Side-chain changes in a minibinder modelled against methylmalonyl-CoA mutase

A tyrosine on an exposed strand marks the binding site on this target, methylmalonyl-CoA mutase from Planctomycetia, possibly a single domain of it. A helix rich in basic residues flanks the strand on one side, and a helix bearing acidic residues lies on the other. All structures here are predicted, and each effect comes from a computed assessment of the interface, with nothing measured.

Target sequence: MNRPPLAQRILLAKVGLDGHDRGIKVVARGLRDAGFHVIYSGLWQSIDAVVQAAADEDVDWLGVSILNGAHMSLVPALLEALRQRELSHIGVIVGGIIPPADQAKLIELGVRGCFGPGTPLPSIVEFCNS

Starting 65-residue binder: QIDFSKYASIESVRIRFINGEFILYISLKKRSTGDKEEDDKLFDQEMDEVESLFRKFVEEYKKAQ

Predicted complex (target, then binder):
Amino acid sequence: MNRPPLAQRILLAKVGLDGHDRGIKVVARGLRDAGFHVIYSGLWQSIDAVVQAAADEDVDWLGVSILNGAHMSLVPALLEALRQRELSHIGVIVGGIIPPADQAKLIELGVRGCFGPGTPLPSIVEFCNS
Amino acid sequence: QIDFSKYASIESVRIRFINGEFILYISLKKRSTGDKEEDDKLFDQEMDEVESLFRKFVEEYKKAQ
Repeated sequence: MNRPPLAQRILLAKVGLDGHDRGIKVVARGLRDAGFHVIYSGLWQSIDAVVQAAADEDVDWLGVSILNGAHMSLVPALLEALRQRELSHIGVIVGGIIPPADQAKLIELGVRGCFGPGTPLPSIVEFCNS
Repeated sequence: QIDFSKYASIESVRIRFINGEFILYISLKKRSTGDKEEDDKLFDQEMDEVESLFRKFVEEYKKAQ
């Protein structure tokens, strides 16, 4: 029997304006079922609010859902805000429609992974556990 | 003030006031020992309910300004 790993803590948040996000609920309960301690904030959050929540909850991962195309402005600003508060240890993963060239740029800036629409939930779980 | 202790899916709720806006954080309970389908159904229902109550709270706050 394998020893269970330490429970990883993940904040799931929307960044940017968004009308609907039932996909984030599916991800949230899937991560919960995989053994994560999940902090759910499916409502729109400013960068300052998301960073404050990540600090308050002492998360290992920050998963942000960006479906409106603003990822190249919002994600770099999020990474810089984390850096300025000495929170760069938090792994940032980005969900949404992210062109491959933009994914490469975001990973160069410090994003740990990008996941497009239709990414199976087990792939996200396997990534965070690897 | 809403009592969230009765929800099967919720460990805790935090509400913050940051930059003139209220922010809702919901910490989820670990998987229950019950039926997975029932747990998923309760999760979806409880998240929708809590988000709805939060939005109503924010709307009432804005009307009082």

The binder's second strand pairs with the target strand around Tyr40, while its first strand faces the acidic helix and its own helix faces the basic one. Each design is compared with the working design, the best so far, which is initially the starting binder. Numbered residues below are the binder's unless identified as the target's.

The first design has asparagine in place of Leu24, a second-strand residue whose backbone hydrogen-bonds to target Ser41. It underperforms in silico. That bond survives and Glu51 gains contact with target Gly42, so the cost may lie in exchanging a hydrophobic side chain for a polar one.

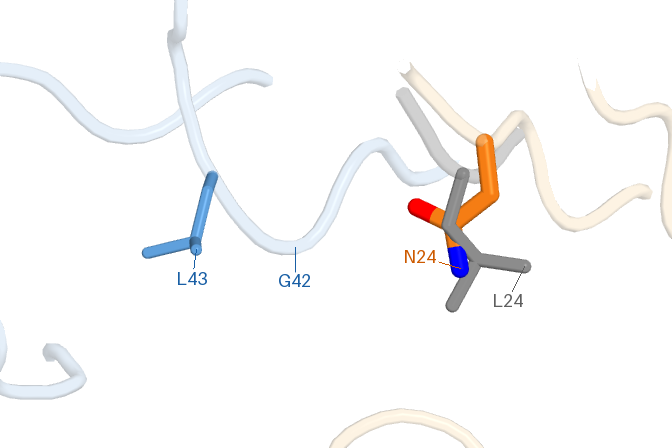
Asparagine in place of Leu24 near target Gly42 and Leu43, with the old side chain gray, the new one orange and target residues blue. These views use one predicted model apiece and draw its polar contacts as dashes; the text follows the consensus of the predictions, so the two can differ.

Valine in place of Glu51 alters a helix residue that hydrogen-bonds to target Tyr40 and rests against target Leu43. The design underperforms in silico. Valine still meets the leucine but cannot accept the tyrosine's hydrogen bond, which probably explains the decline.

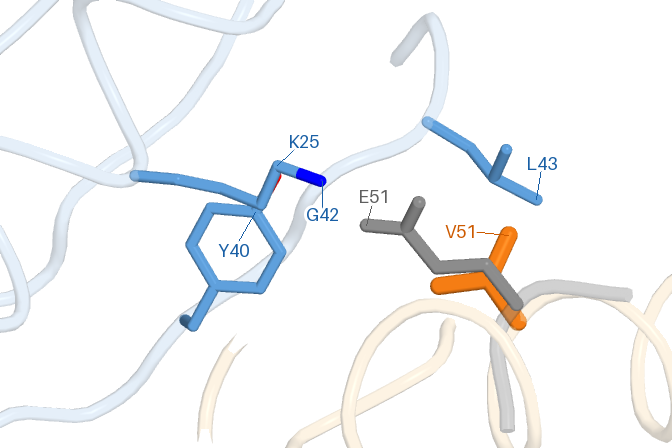
Valine in place of Glu51, with target Lys25, Tyr40, Gly42 and Leu43.

With lysine in place of Asn19, a loop residue hydrogen-bonded to target Asp48, the design performs about level with the working design and is not kept. Lysine forms a salt bridge to the same aspartate, perhaps worth little extra on a solvated loop.

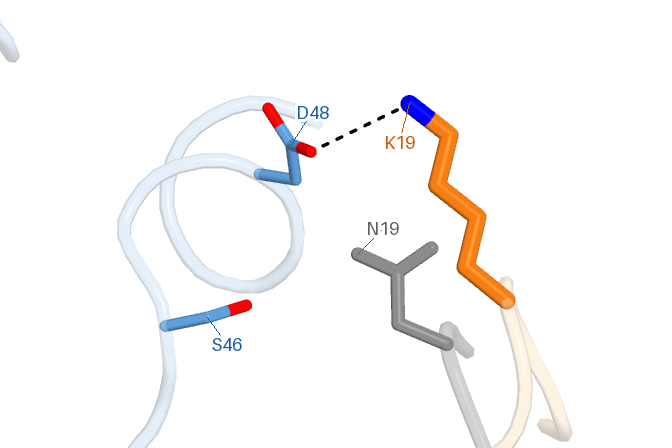
Lysine in place of Asn19, with target Ser46 and Asp48.

Another design combines glutamine in place of Ile23, glutamate in place of Asp40 and aspartate in place of Phe43. The isoleucine, on the second strand, lies against target Gln45 and Ala49. In the helix, Asp40 forms salt bridges with target Arg29 and Arg32, and Phe43 covers target Lys25 and Arg29. The combination underperforms in silico. Gln23 only grazes the target, Glu40 contacts target Arg29 without either bridge, and Asp43 pairs with target Arg32 but leaves the lysine. The bonds from Leu24 and Lys36 also disappear. Lost nonpolar packing is a plausible cause, though no change is isolated.

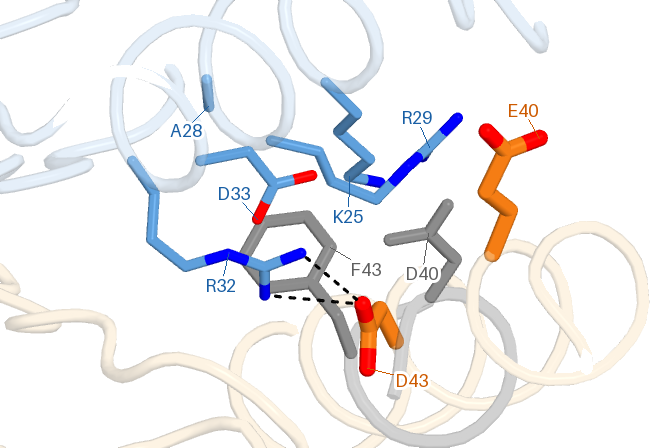
Aspartate in place of Phe43 and glutamate in place of Asp40, with target Lys25, Arg29, Arg32 and Asp33.

Histidine in place of Tyr25, a second-strand residue resting on target Ala53, underperforms in silico. Histidine keeps that contact and adds target Ile39, so the contacts alone do not explain the result. Its polar ring may suit these aliphatic neighbours poorly.

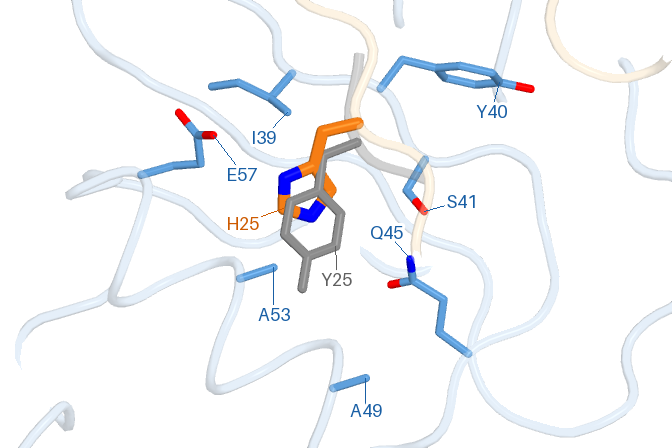
Histidine in place of Tyr25, with target Ile39, Ala53 and Glu57.

Isoleucine in place of Leu24, glutamine in place of Leu28 and proline in place of Glu51 come together. The leucines bond through their backbones to target Ser41 and Val38, respectively, Leu28 also packs against that valine, and Glu51 bonds to target Tyr40. This design underperforms by a wide margin in silico, and no reliable binding arrangement is predicted. Proline could distort the helix and glutamine could spoil a hydrophobic contact, but their effects cannot be separated.

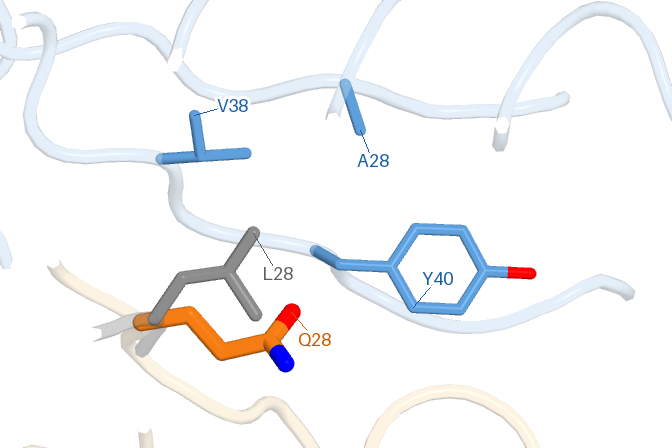
Glutamine in place of Leu28, with target Ala28, Val38 and Tyr40.

Glutamine in place of Asp44, a helix residue salt-bridged to target Arg29, leaves performance essentially unchanged and is not adopted. Gln44 merely brushes target Lys25, while Asp39 takes over from Asp40 as the partner of target Arg32. With so many acids nearby, the original bridge seems dispensable.

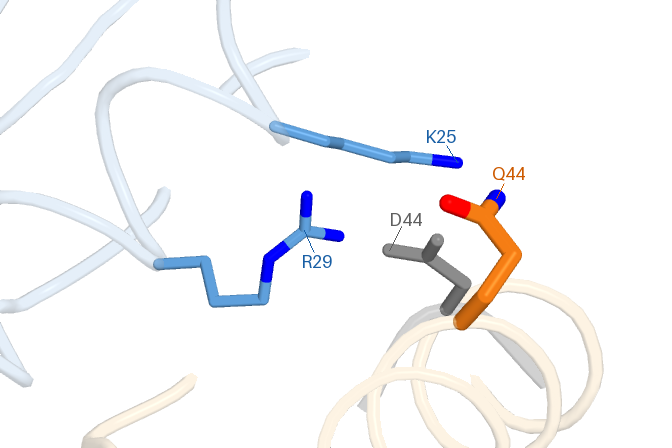
Glutamine in place of Asp44, with target Lys25 and Arg29.

Tryptophan in place of Met47 enlarges a helix side chain that lies on target Tyr40. In silico, the design underperforms. Tryptophan reaches target Lys25 and Ala28 as well, but the bond from Leu24 to target Ser41 is lost, suggesting that the rigid ring nudges the paired strands out of position.

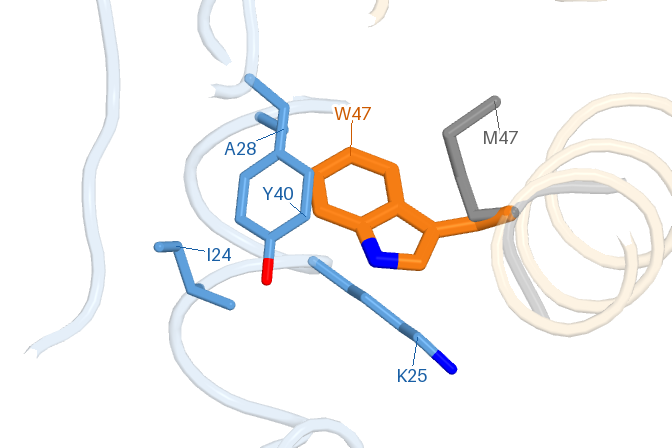
Tryptophan in place of Met47, with target Ile24, Lys25, Ala28 and Tyr40.

The next design carries asparagine in place of Leu28, isoleucine in place of Lys30 and arginine in place of Lys36. Leu28 sits against target Val38, loop residue Lys30 hardly meets the target, and helix residue Lys36 pairs with target Asp33. It underperforms severely in silico, with no dependable placement on the target. Both designs with a polar residue at position 28 fare this way, which casts suspicion on that change without isolating it.

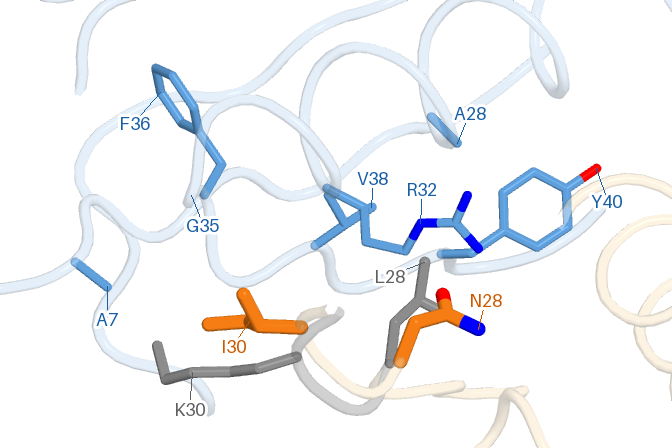
Asparagine in place of Leu28 and isoleucine in place of Lys30, with target Ala28, Arg32 and Val38.

Arginine in place of Asn19 and lysine in place of Arg31, both in loops, accompany valine in place of Phe43. Asn19 bonds to target Asp48, Arg31 skims target Arg32 and Asp33, and Phe43 spans target Lys25 and Arg29. The result underperforms in silico. Arg19 bridges to target Asp48 but approaches the similarly charged target Arg85, Lys31 stays peripheral, and Val43 retains only target Arg29. Repulsion, reduced packing or both may outweigh the contacts gained elsewhere.

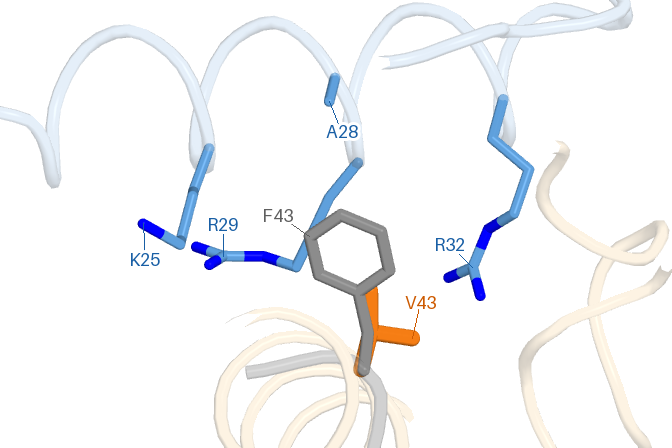
Valine in place of Phe43, with target Lys25, Ala28, Arg29 and Arg32.

Valine in place of Arg16, valine in place of Ile26 and leucine in place of Phe43 form another combination. On the first strand, Arg16 pairs with target Asp56; on the second, Ile26 shares backbone bonding with target Tyr40; Phe43 lies along the basic helix. This design underperforms in silico. Val26 preserves the pairing and packs against the tyrosine, but Val16 has no lasting contact and Leu43 misses target Lys25. Either loss could be responsible.

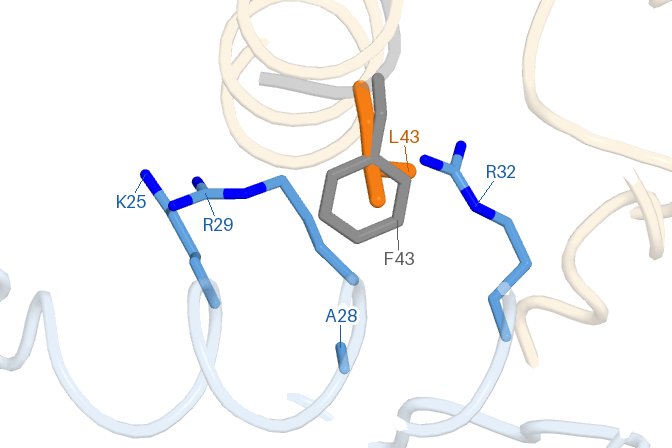
Leucine in place of Phe43, with target Lys25, Ala28, Arg29 and Arg32.

Valine in place of Leu24, whose backbone bonds to target Ser41, performs on a par with the working design, which stays unchanged. The bond persists and Arg31 gains contact with target Asp33. Together with the asparagine result, this suggests that nonpolar character matters more here than exact size.

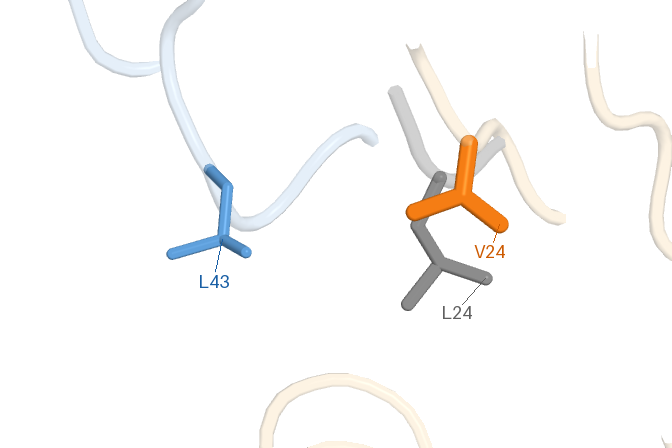
Valine in place of Leu24, with target Leu43.

A further design has alanine in place of Ser27, histidine in place of Lys36 and glutamine in place of Glu51. The serine, on the second strand, hydrogen-bonds to target His37, the lysine pairs with target Asp33, and the glutamate bonds to target Tyr40. The design underperforms in silico. All these interactions vanish, as does the bridge from Asp40 to target Arg32. The earlier valine result makes position 51 a likely contributor.

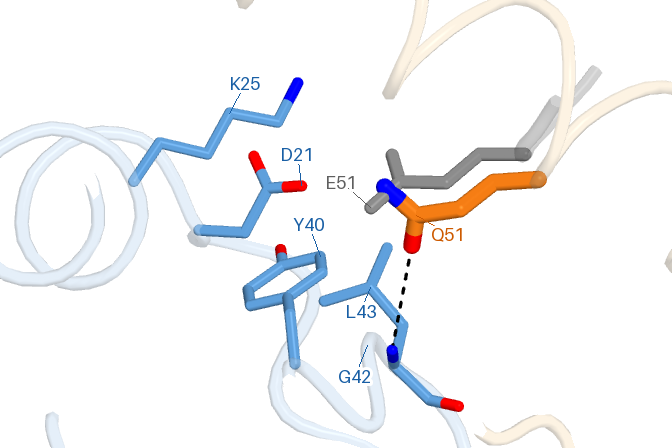
Glutamine in place of Glu51, with target Asp21, Lys25, Tyr40 and Leu43.

Leucine in place of Tyr25, which rests on target Ala53, outperforms the working design in silico and is carried forward. Leucine packs against target Ile39 and Glu57, while Leu28, Arg31 and Asp44 gain contacts along the basic helix. Since histidine also reaches the isoleucine, the benefit probably comes from an aliphatic side chain fitting this patch better.

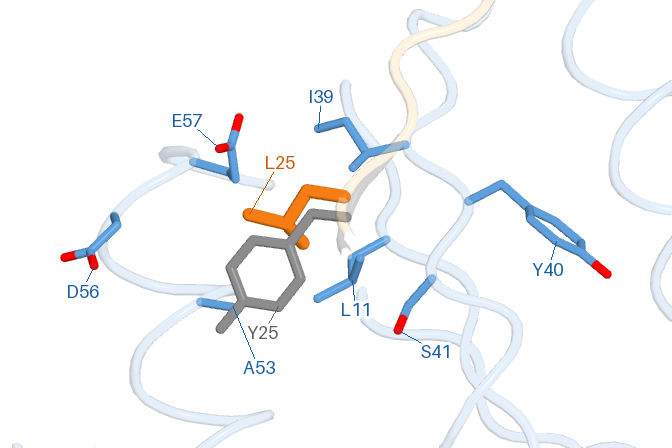
Leucine in place of Tyr25, with target Leu11, Ile39, Ala53 and Glu57.

Asparagine in place of Leu24, still bonded through its backbone to target Ser41, is now tried alongside Leu25. It underperforms the new working design in silico. The bond remains, but Arg31, Phe43 and Asp44 lose some packing on the basic helix. A preference for a nonpolar side chain again fits the result.

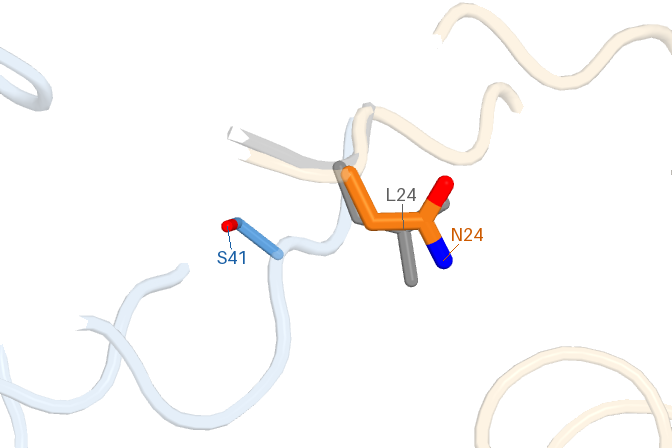
Asparagine in place of Leu24, with target Ser41.

Tyrosine in place of Phe43, which now contacts target Lys25, Ala28 and Arg29, roughly matches the working design and is not retained. The ring still covers the lysine and arginine and adds hydrogen bonding to the target backbone there, while Glu51 pairs with that lysine. Lost bridges from Lys36 and Asp40 may offset these gains.

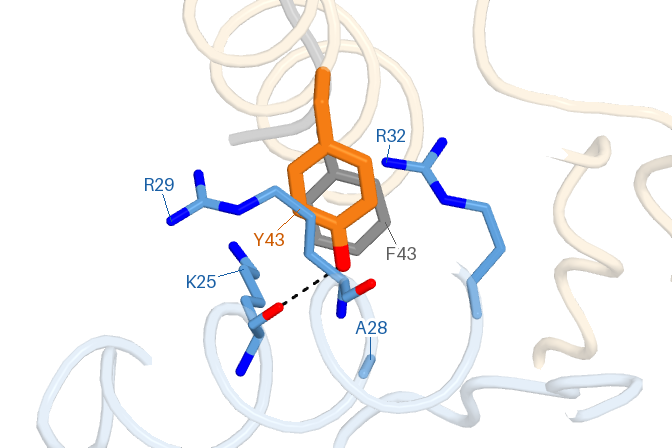
Tyrosine in place of Phe43, with target Lys25, Ala28, Arg29 and Arg32.

Threonine in place of Ser27, glutamate in place of Asp40 and valine in place of Glu49 are introduced together. Ser27 now only skims the target strand, Asp40 bridges to target Arg29 and Arg32 close to target Asp33, and helix residue Glu49 has no stable target contact. The design outperforms the working design in silico, and all three changes are kept. Thr27 and Val49 add no direct interaction, and Glu40 rests on target Arg29 without the bridges. Asp39 pairs with target Arg32 and Leu28 gains target Ala28, while Leu25 leaves target Glu57 and Lys36 loses its bridge. These contacts offer no clear explanation, and Glu40 also appears in an underperforming combination, so no single change can be credited.

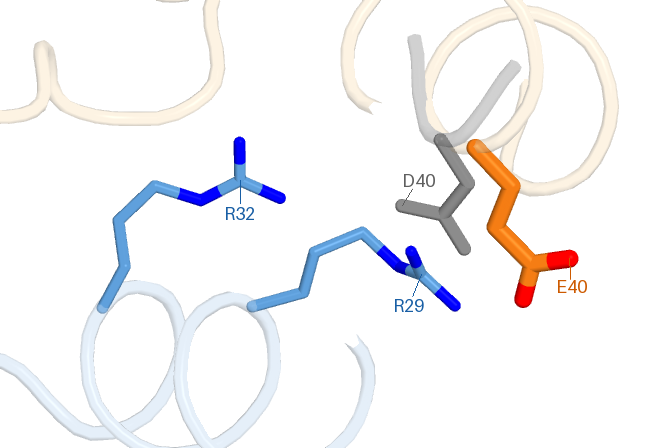
Glutamate in place of Asp40, with target Arg29 and Arg32.

This design, carrying Leu25, Thr27, Glu40 and Val49, is the best overall. It far outperforms the starting binder in silico, and its interface is predicted with confidence.

Final binder sequence: QIDFSKYASIESVRIRFINGEFILLITLKKRSTGDKEEDEKLFDQEMDVVESLFRKFVEEYKKAQ

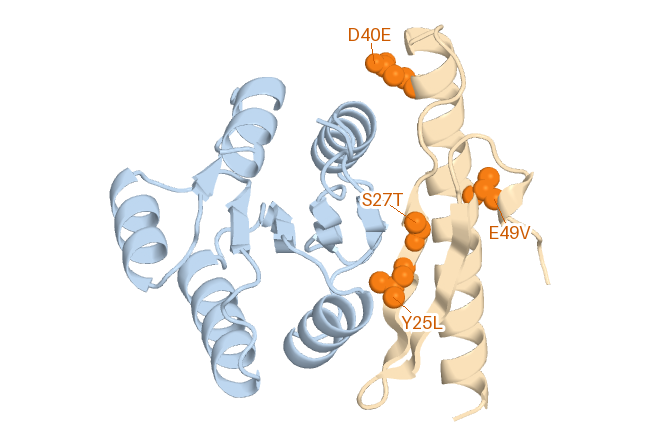
The final complex, with the target pale blue, the binder pale orange and side chains that differ from the start as orange spheres.

The predictions favor a binder strand that pairs with target Val38, Tyr40 and Ser41 through the backbones of positions 28, 26 and 24. Position 24 suits leucine or valine, and position 25 suits leucine against target Ile39 and Ala53. Leu28 and Ile23 appear worth keeping, though they are changed only in combinations. In the binder helix, the predictions favor methionine at 47 and glutamate at 51 to engage target Tyr40, and probably an aromatic ring at 43 across target Lys25 and Arg29. Arg14 and Arg16 complement target Glu57 and Asp56, and helix acids complement the target's basic residues, although individual bridges can be traded away and a new one at position 19 brings no computed gain. The changes to avoid are asparagine at 24, histidine at 25, tryptophan at 47, loss of the hydrogen bond at 51 and, more tentatively, polar residues at 28 or smaller ones at 43.